Mutating a minibinder against a nuclear transport factor 2 family protein

The target was a nuclear transport factor 2 family protein from Actinomycetota.

Target sequence: MAEAHEEIRNLLGRYCEAMDGADWPAVGALFARARLTEEHGHVVAEGAEAVQALYEGGTRLQDGSPGTRHVTSGSIIDLDPDGRGASVRSSYVVLQAAPGLPLQPIISGRYRDRFAPGPDGWHFTERCFLVDQVGDLSHHLTYTLDL

Starting binder: EEEEEEEELSEEAQAALEKLAKRLAKAIGGDKDSVKFALKFAKALLKFSKKIFKKVAKMDPKQLKRFAKSLLVKF

Backbone model:
């Protein structure tokens, strides 16, 4: 039980590390057996290659860096009674600094994640993204949103 | 006949790709950067997630706009 919590916490941290380091293959690998979804249940991408392509194509870099810091907090980990899966509810904030952008929060929201154990340890099976507040995304996204 | 080869798109697949990319770009924001991203993303779906591509291609305008806003999921 405690080992599963630690593995799951590490997976949450590895996402932040891969994103902030622009390690798009690592982002894809985290979700090799997972789907990315949004709050209404639509699947946006699934599997390593589609996820890597989404993140790599959608993230603006300044001199090879996104200039971001992903902060995941308040994670509530609920293991399934049979130990064969887990749910995690988290909050997130993304901070960014870039030329022309003082260090500031650019977005906040929540993750609703699912995990399962596998031969090599626990792994994501789903990450659901919920967006709460939006700031200046223009230095992070390669596309413009009409909000 | 359900899956296409990676190296080359048929004329039908290319037309479907361009149609979805234009609809998606408009739903996102419609500027040049949105068009570039929408094309890359639609290509990735067609290449790696054909079932998702087909589902998104069938969305009505309200569904597509909601889906496009979900592209924020990369946070």
């Amino acid at each position: 039980m405690a080992e599963a919590h630690e593995e799951i916490r590490n997976l949450l941290g590895r996402y932040c590390e891969a994103m902030d380091g622009a390690d798009w293959p690592a982002v894809g690998a985290l979700f090799a057996r997972a789907r990315l979804t949004e709050e209404h249940g639509h699947v946006v991408a699934e599997g390593a290659e589609a996820v890597q392509a989404l993140y790599e194509g959608g993230t603006r870099l300044q001199d090879g860096s996104p200039g971001t810091r992903h902060v995941t907090s308040g994670s509530i980990i609920d293991l399934d009674p049979d130990g064969r899966g887990a749910s995690v509810r988290s909050s997130y904030v993304v901070l960014q600094a870039a030329p022309g952008l003082p260090l500031q929060p650019i977005i906040s929201g929540r993750y609703r994640d699912r995990f399962a154990p596998g031969p090599d340890g626990w792994h994501f099976t789903e990450r659901c993204f919920l967006v709460d507040q939006v700031g200046d995304l223009s230095h992070h996204l390669t596309y413009t949103l009409d909000l | 006949e359900e899956e296409e080869e990676e190296e080359e798109l048929s004329e039908e697949a290319q037309a479907a790709l361009e149609k979805l990319a234009k609809r998606l770009a408009k739903a996102i924001g419609g500027d040049k950067d949105s068009v570039k991203f929408a094309l890359k993303f639609a290509k990735a779906l067609l290449k790696f997630s054909k079932k998702i591509f087909k589902k998104v291609a069938k969305m009505d305008p309200k569904q597509l706009k909601r889906f496009a806003k979900s592209l924020l999921v990369k946070f």

All structures and binding effects here are model predictions, and experiments might show otherwise.

The first mutant, F37Y/L71F/F75M, underperformed the starting design in silico. The binder's terminal Phe75 had nestled among the target's Tyr92, Val94, Ile107, Leu137, His140 and Leu141. Methionine lost Val94, Leu137 and a backbone hydrogen bond to the target's Tyr15. Tyr37 added a hydrogen bond to the backbone of target Leu54, and Phe71 kept leucine's contacts. Poorer filling of the pocket was a plausible cause, though not separable from the other changes.

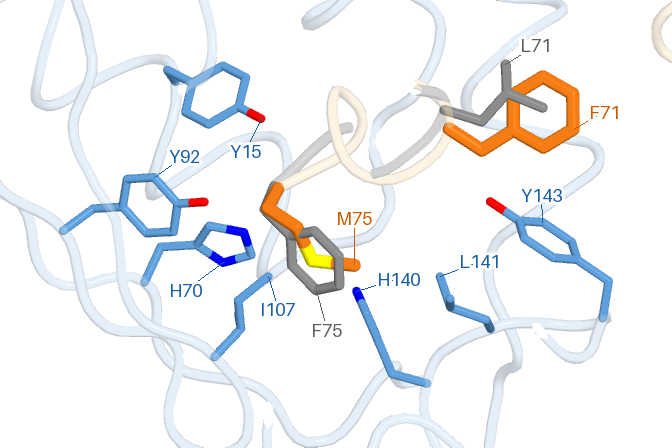
F75M and L71F near the target's Tyr92, Ile107 and Tyr143, with old side chains gray, new ones orange and target residues blue. In every panel, a dashed line is a polar contact in that particular model; a bond that most other predictions lack is treated as absent in the text.

I28K was predicted to impair binding severely, and gave no reliable complex. The binder's Ile28 had rested against the target's Tyr143, so the likely problem was a charge where a hydrophobic side chain had covered the ring.

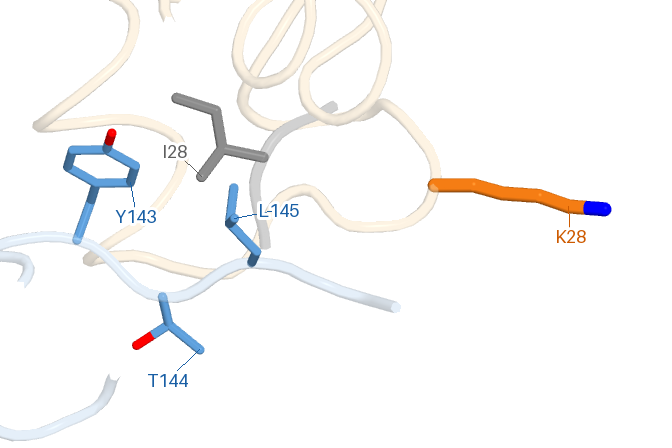
I28K laid onto the earlier pose, beside the target's Tyr143, Thr144 and Leu145.

F67I/L71F/L72V also fell far behind in silico, with no trustworthy placement. The binder's Phe67 had touched the target's Val44, Leu71 its Tyr143, and Leu72 its Val131 and Leu145. Isoleucine and valine branch close to the backbone and suit helices less well, so reshaping this part of the fourth helix may have disturbed both fold and fit.

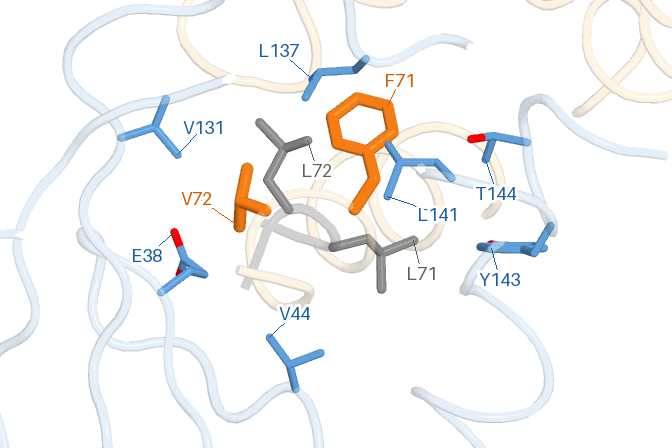
L72V and L71F with the target's Val44, Val131 and Tyr143.

D31E/L71E was expected to hurt badly. The binder's Asp31 had hydrogen-bonded to the target's Thr144, while Leu71 lay against its Tyr143. No dependable pose emerged, but a carboxylate replacing a packed leucine seemed more suspect than a slightly longer acid in a loop.

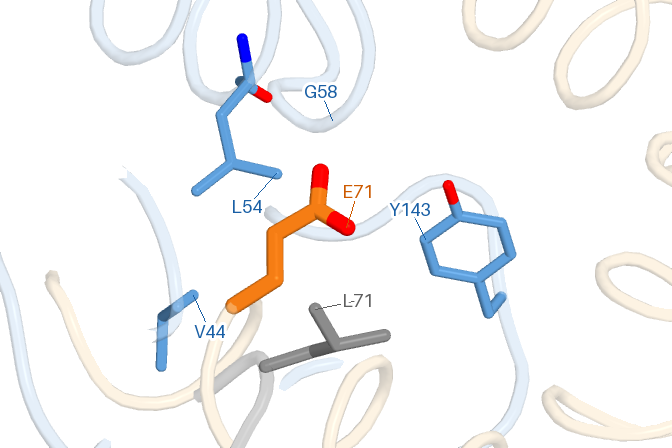
L71E near the target's Val44, Leu54 and Tyr143.

With L45A/F48M, predicted binding dropped sharply and the binder's position became uncertain. Its Phe48 had lain over the target's Glu49 and Ala50, whereas Leu45 only grazed target Val44. Shrinking both could have weakened that patch or the binder's own packing.

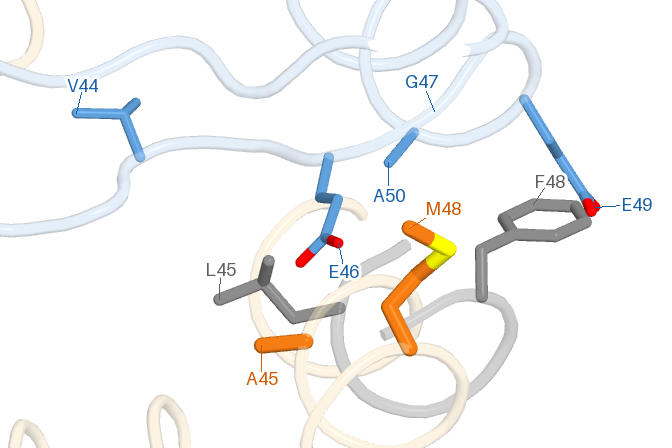
F48M and L45A beside the target's Val44, Glu49 and Ala50.

A68F on its own underperformed heavily in silico, again without a convincing complex. The binder's Ala68 had only brushed the target's Leu145. I inferred that there was little room for a ring, even though alanine made so little contact.

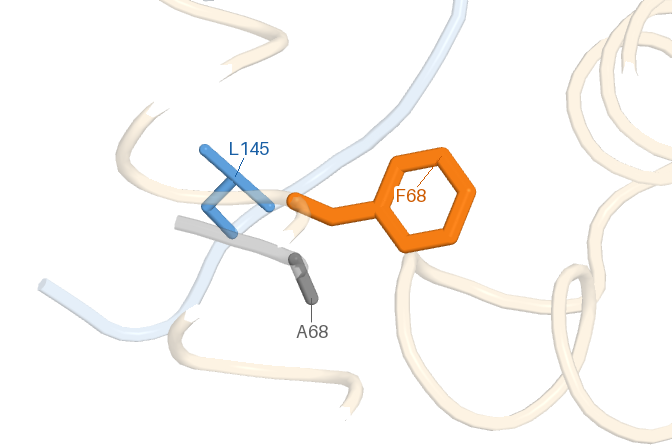
A68F next to the target's Leu145.

I28L/F41Y was predicted to improve binding greatly and became the current lead. Leu28 still covered the target's Tyr143, though the backbone hydrogen bond to its Asp146 disappeared. Tyr41 kept phenylalanine's packing on target Leu54 and added a hydrogen bond to the backbone of target Val44. Elsewhere, the binder's Ser49 bonded to the backbone of target Glu46, and Leu71 reached target Val44. The new hydroxyl was an attractive explanation, but neither mutation was tested alone.

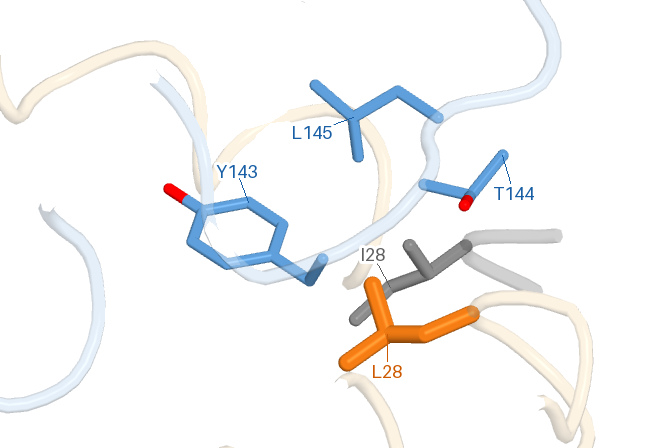
I28L with the target's Tyr143, Thr144 and Leu145.

Adding S49L to the current lead was expected to hurt considerably, and left the pose unresolved. Leucine could not reproduce serine's side-chain hydrogen bonding, which suggested that the link from this binder loop to the backbone of target Glu46 mattered.

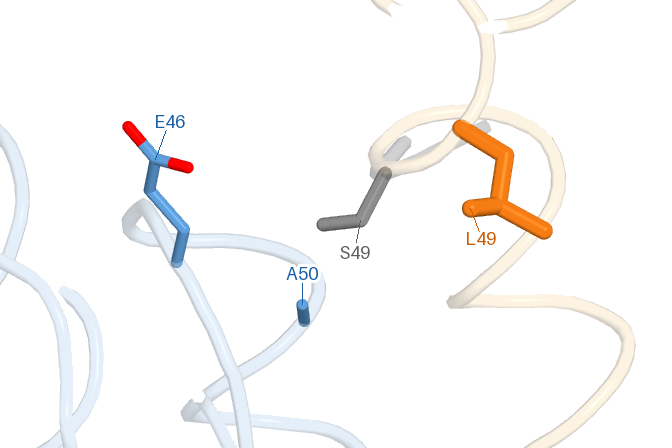
S49L near the target's Glu46 and Ala50.

In silico, F37W/F48L underperformed by a wide margin. The binder's Phe37 had spanned the target's Leu54, Gly57, Gly58 and Tyr143, where the glycines leave a flat surface suited to a ring. Tryptophan held only Leu54, despite hydrogen-bonding to its backbone. Leu48 kept target Glu49 and added Ala50, but the binder's Ser34 and Ser49 lost their hydrogen bonds and Leu71 its packing on target Tyr143. The larger ring may have unseated its neighbors.

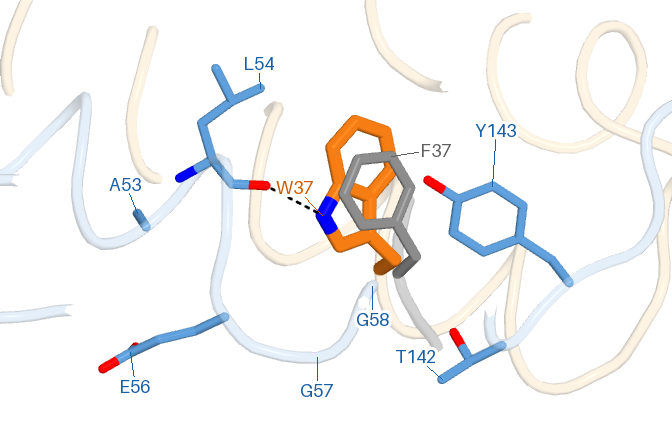
F37W with the target's Leu54, Gly57, Gly58 and Tyr143.

A44R/S70A/L71Q was predicted to impair binding strongly, and no credible arrangement was found. The binder's Ala44 had sat just off the target's Ala50 and Ala53, Ser70 against its Glu38, and Leu71 between its Val44 and Tyr143. Crowding by arginine or a polar amide in leucine's place could each have been responsible.

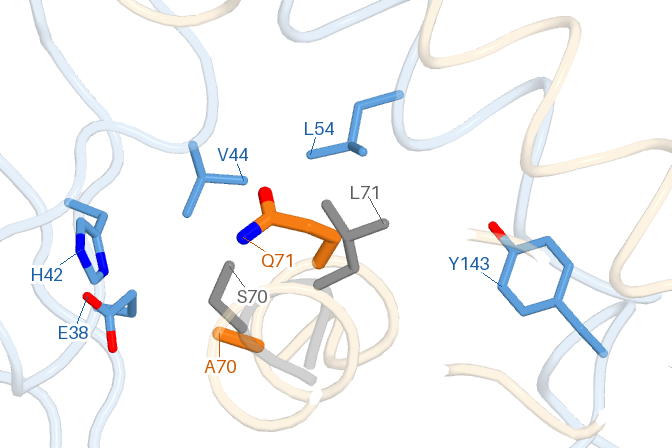
L71Q and S70A among the target's Glu38, Val44 and Tyr143.

S34A/K43R/K74Q outperformed the current lead in silico and replaced it. Like lysine, Gln74 lay among the target's Tyr55, Gly58, Leu141 and Tyr143, but it made new hydrogen bonds to Tyr143 and the Leu54 backbone. A neutral amide may have suited this enclosed site better than a charge. Ala34 gave up serine's bond to the backbone of target Thr144, which the backbone of binder Leu28 now engaged. The binder's Lys40 settled on target Ala53 and Glu56, while position 43 made no lasting contact before or after. The credit could not be divided.

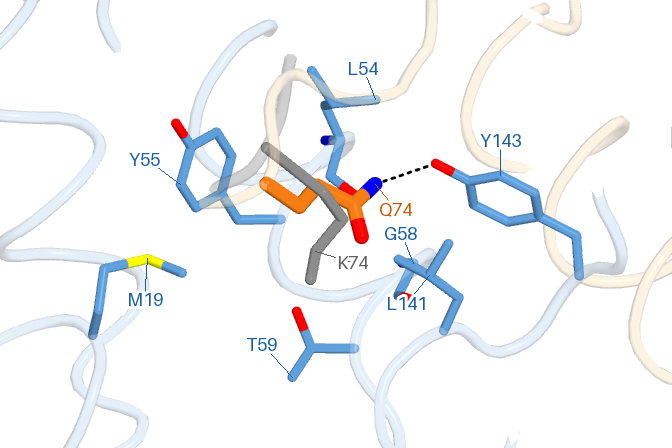
K74Q surrounded by the target's Leu54, Tyr55, Gly58 and Tyr143.

K50P was expected to help as well, and was carried forward as the current lead. Neither lysine nor proline consistently touched the target, and the only addition was binder Gln74 packing on target Leu54. The contacts explained little; proline may have steadied the start of the binder's third helix.

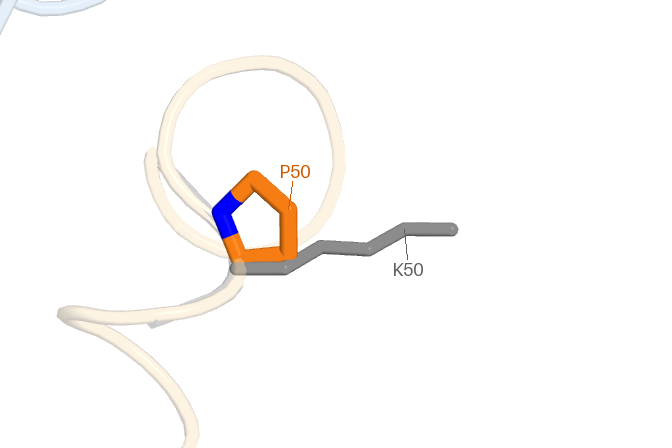
K50P, with no target residue close enough to be drawn.

F37N/A44M/K69H underperformed markedly in silico. Of phenylalanine's partners on the target, Asn37 retained only Tyr143. Met44 gained target Ala53 and Leu54, and His69 reached Leu147 and the Asp146 backbone. However, the binder's Lys40 left target Glu56 and Gly57, and Ser49 lost its hydrogen bond. The new contacts apparently could not make up for these losses and the missing ring.

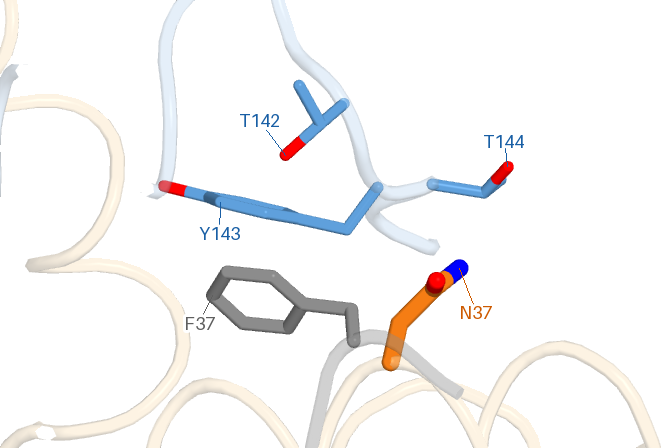
F37N near the target's Thr142, Tyr143 and Thr144, with the old binder laid onto the new pose.

For E8P/I52R/F67Y, the prediction was much impaired binding. The binder's Ile52 had covered the target's Val43, Ala45 and Glu46; arginine kept Val43 and formed a salt bridge with Glu46, but left Ala45. Tyr67 stayed on target His42 and bonded to the Val43 backbone, and position 8 remained away from the interface. Binder Lys40 lost its packing. The added polar bonds seemed a poor trade for close nonpolar contact.

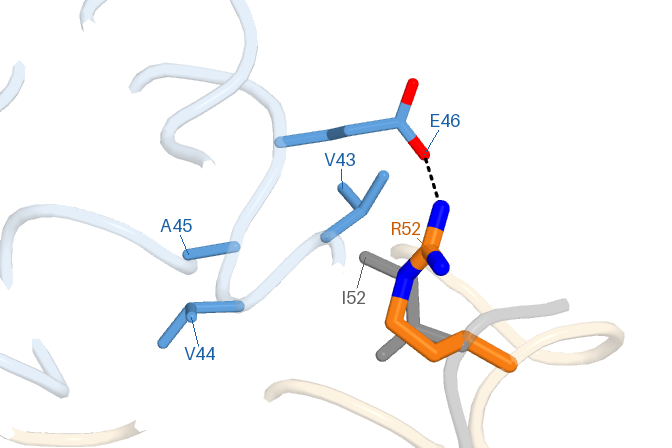
I52R beside the target's Val43, Ala45 and Glu46.

D33E/F37Y/L45K was expected to hurt greatly, and yielded no well-defined complex. It lengthened the binder's Asp33, which paired with the target's Arg60, altered the Phe37 ring, and put a charge at Leu45, near target Val44. The cause could not be isolated, although both positions 37 and 45 had featured in earlier losses.

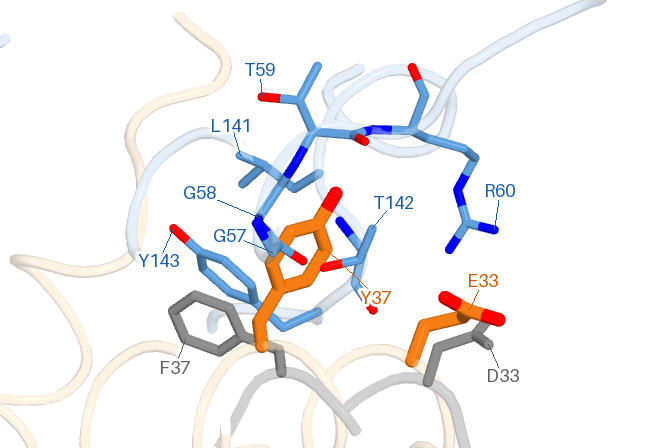
F37Y and D33E laid onto the earlier pose, near the target's Gly58, Arg60 and Tyr143.

S49L/I52R trailed the current lead badly in silico. This time Leu49 found a place on the target's Ala45, Glu46 and Ala50, but without serine's hydrogen bond. Arg52 kept only target Val43 and approached the like charge of target Arg35. The binder's Leu28 also lost its backbone bond to target Thr144, and Tyr41 its packing on target Val44. Lost hydrogen bonding and charge repulsion may both have contributed.

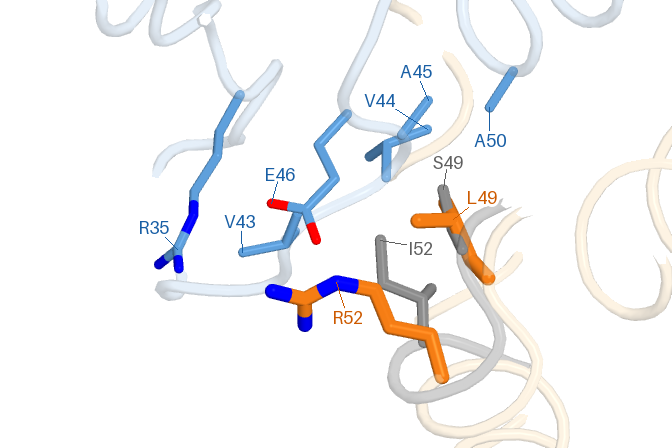
I52R and S49L with the target's Arg35, Val43, Glu46 and Ala50.

Q63E/F67Y was predicted to impair binding substantially. Binder position 63 had no persistent target partner either way, and Tyr67 lay on target His42 as phenylalanine had. Binder Leu71 gained target Val44, while Lys40 lost target Gly57 and Phe75 lost target Ile106. These small shifts did not account for so large a drop.

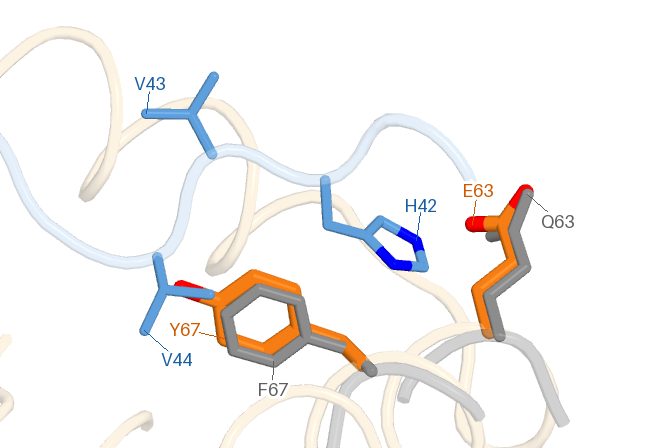
F67Y and Q63E with the target's His42, Val43 and Val44.

The best design was therefore the K50P mutant, carrying I28L/S34A/F41Y/K43R/K50P/K74Q in all. It far outperformed the start in silico, with a confidently predicted interface.

Final binder: EEEEEEEELSEEAQAALEKLAKRLAKALGGDKDAVKFALKYARALLKFSPKIFKKVAKMDPKQLKRFAKSLLVQF

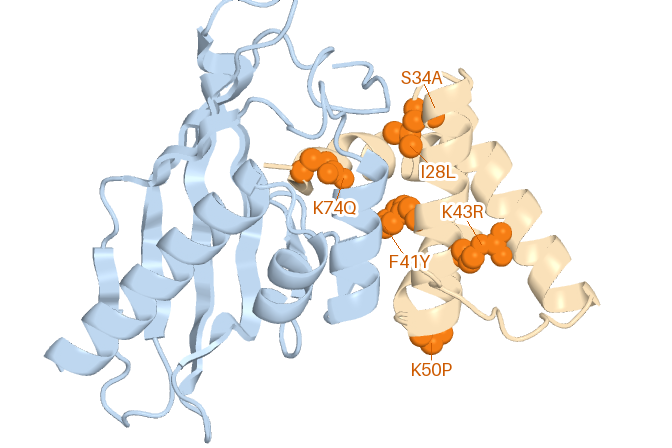
The final complex, with the target pale blue, the binder pale orange and side chains that differ from the start as orange spheres.

The predictions favored a binder that placed its C-terminal Phe75 in the pocket lined by the target's Tyr92, Val94, Ile107 and Leu141, with backbone bonds to Tyr15, His70 and Tyr111. Just before it, the best design had a neutral Gln74 bonding to target Thr59 and the Leu54 backbone, and aliphatic Leu71, Leu72 and Val73. Target Tyr143 was best covered by the binder's Leu28, Phe37 and Leu71. Along the target's stretch from His42 to Glu46, the preferred binder residues were Phe67, the hydrophobic Ile52, and Tyr41 and Ser49, both hydrogen-bonding to backbone. Binder Asp33 paired with target Arg60, and Pro50 helped without a direct contact.

Single mutations argued against lysine at binder position 28, leucine at 49 and a bulky ring at 68. With less certainty, since they came in combinations, the predictions also disfavored replacing the binder's Phe37, Leu45, Phe48, Phe67 or Leu71, or putting arginine at 52. New hydrogen bonds generally accompanied better predicted binding only when the surrounding hydrophobic packing survived.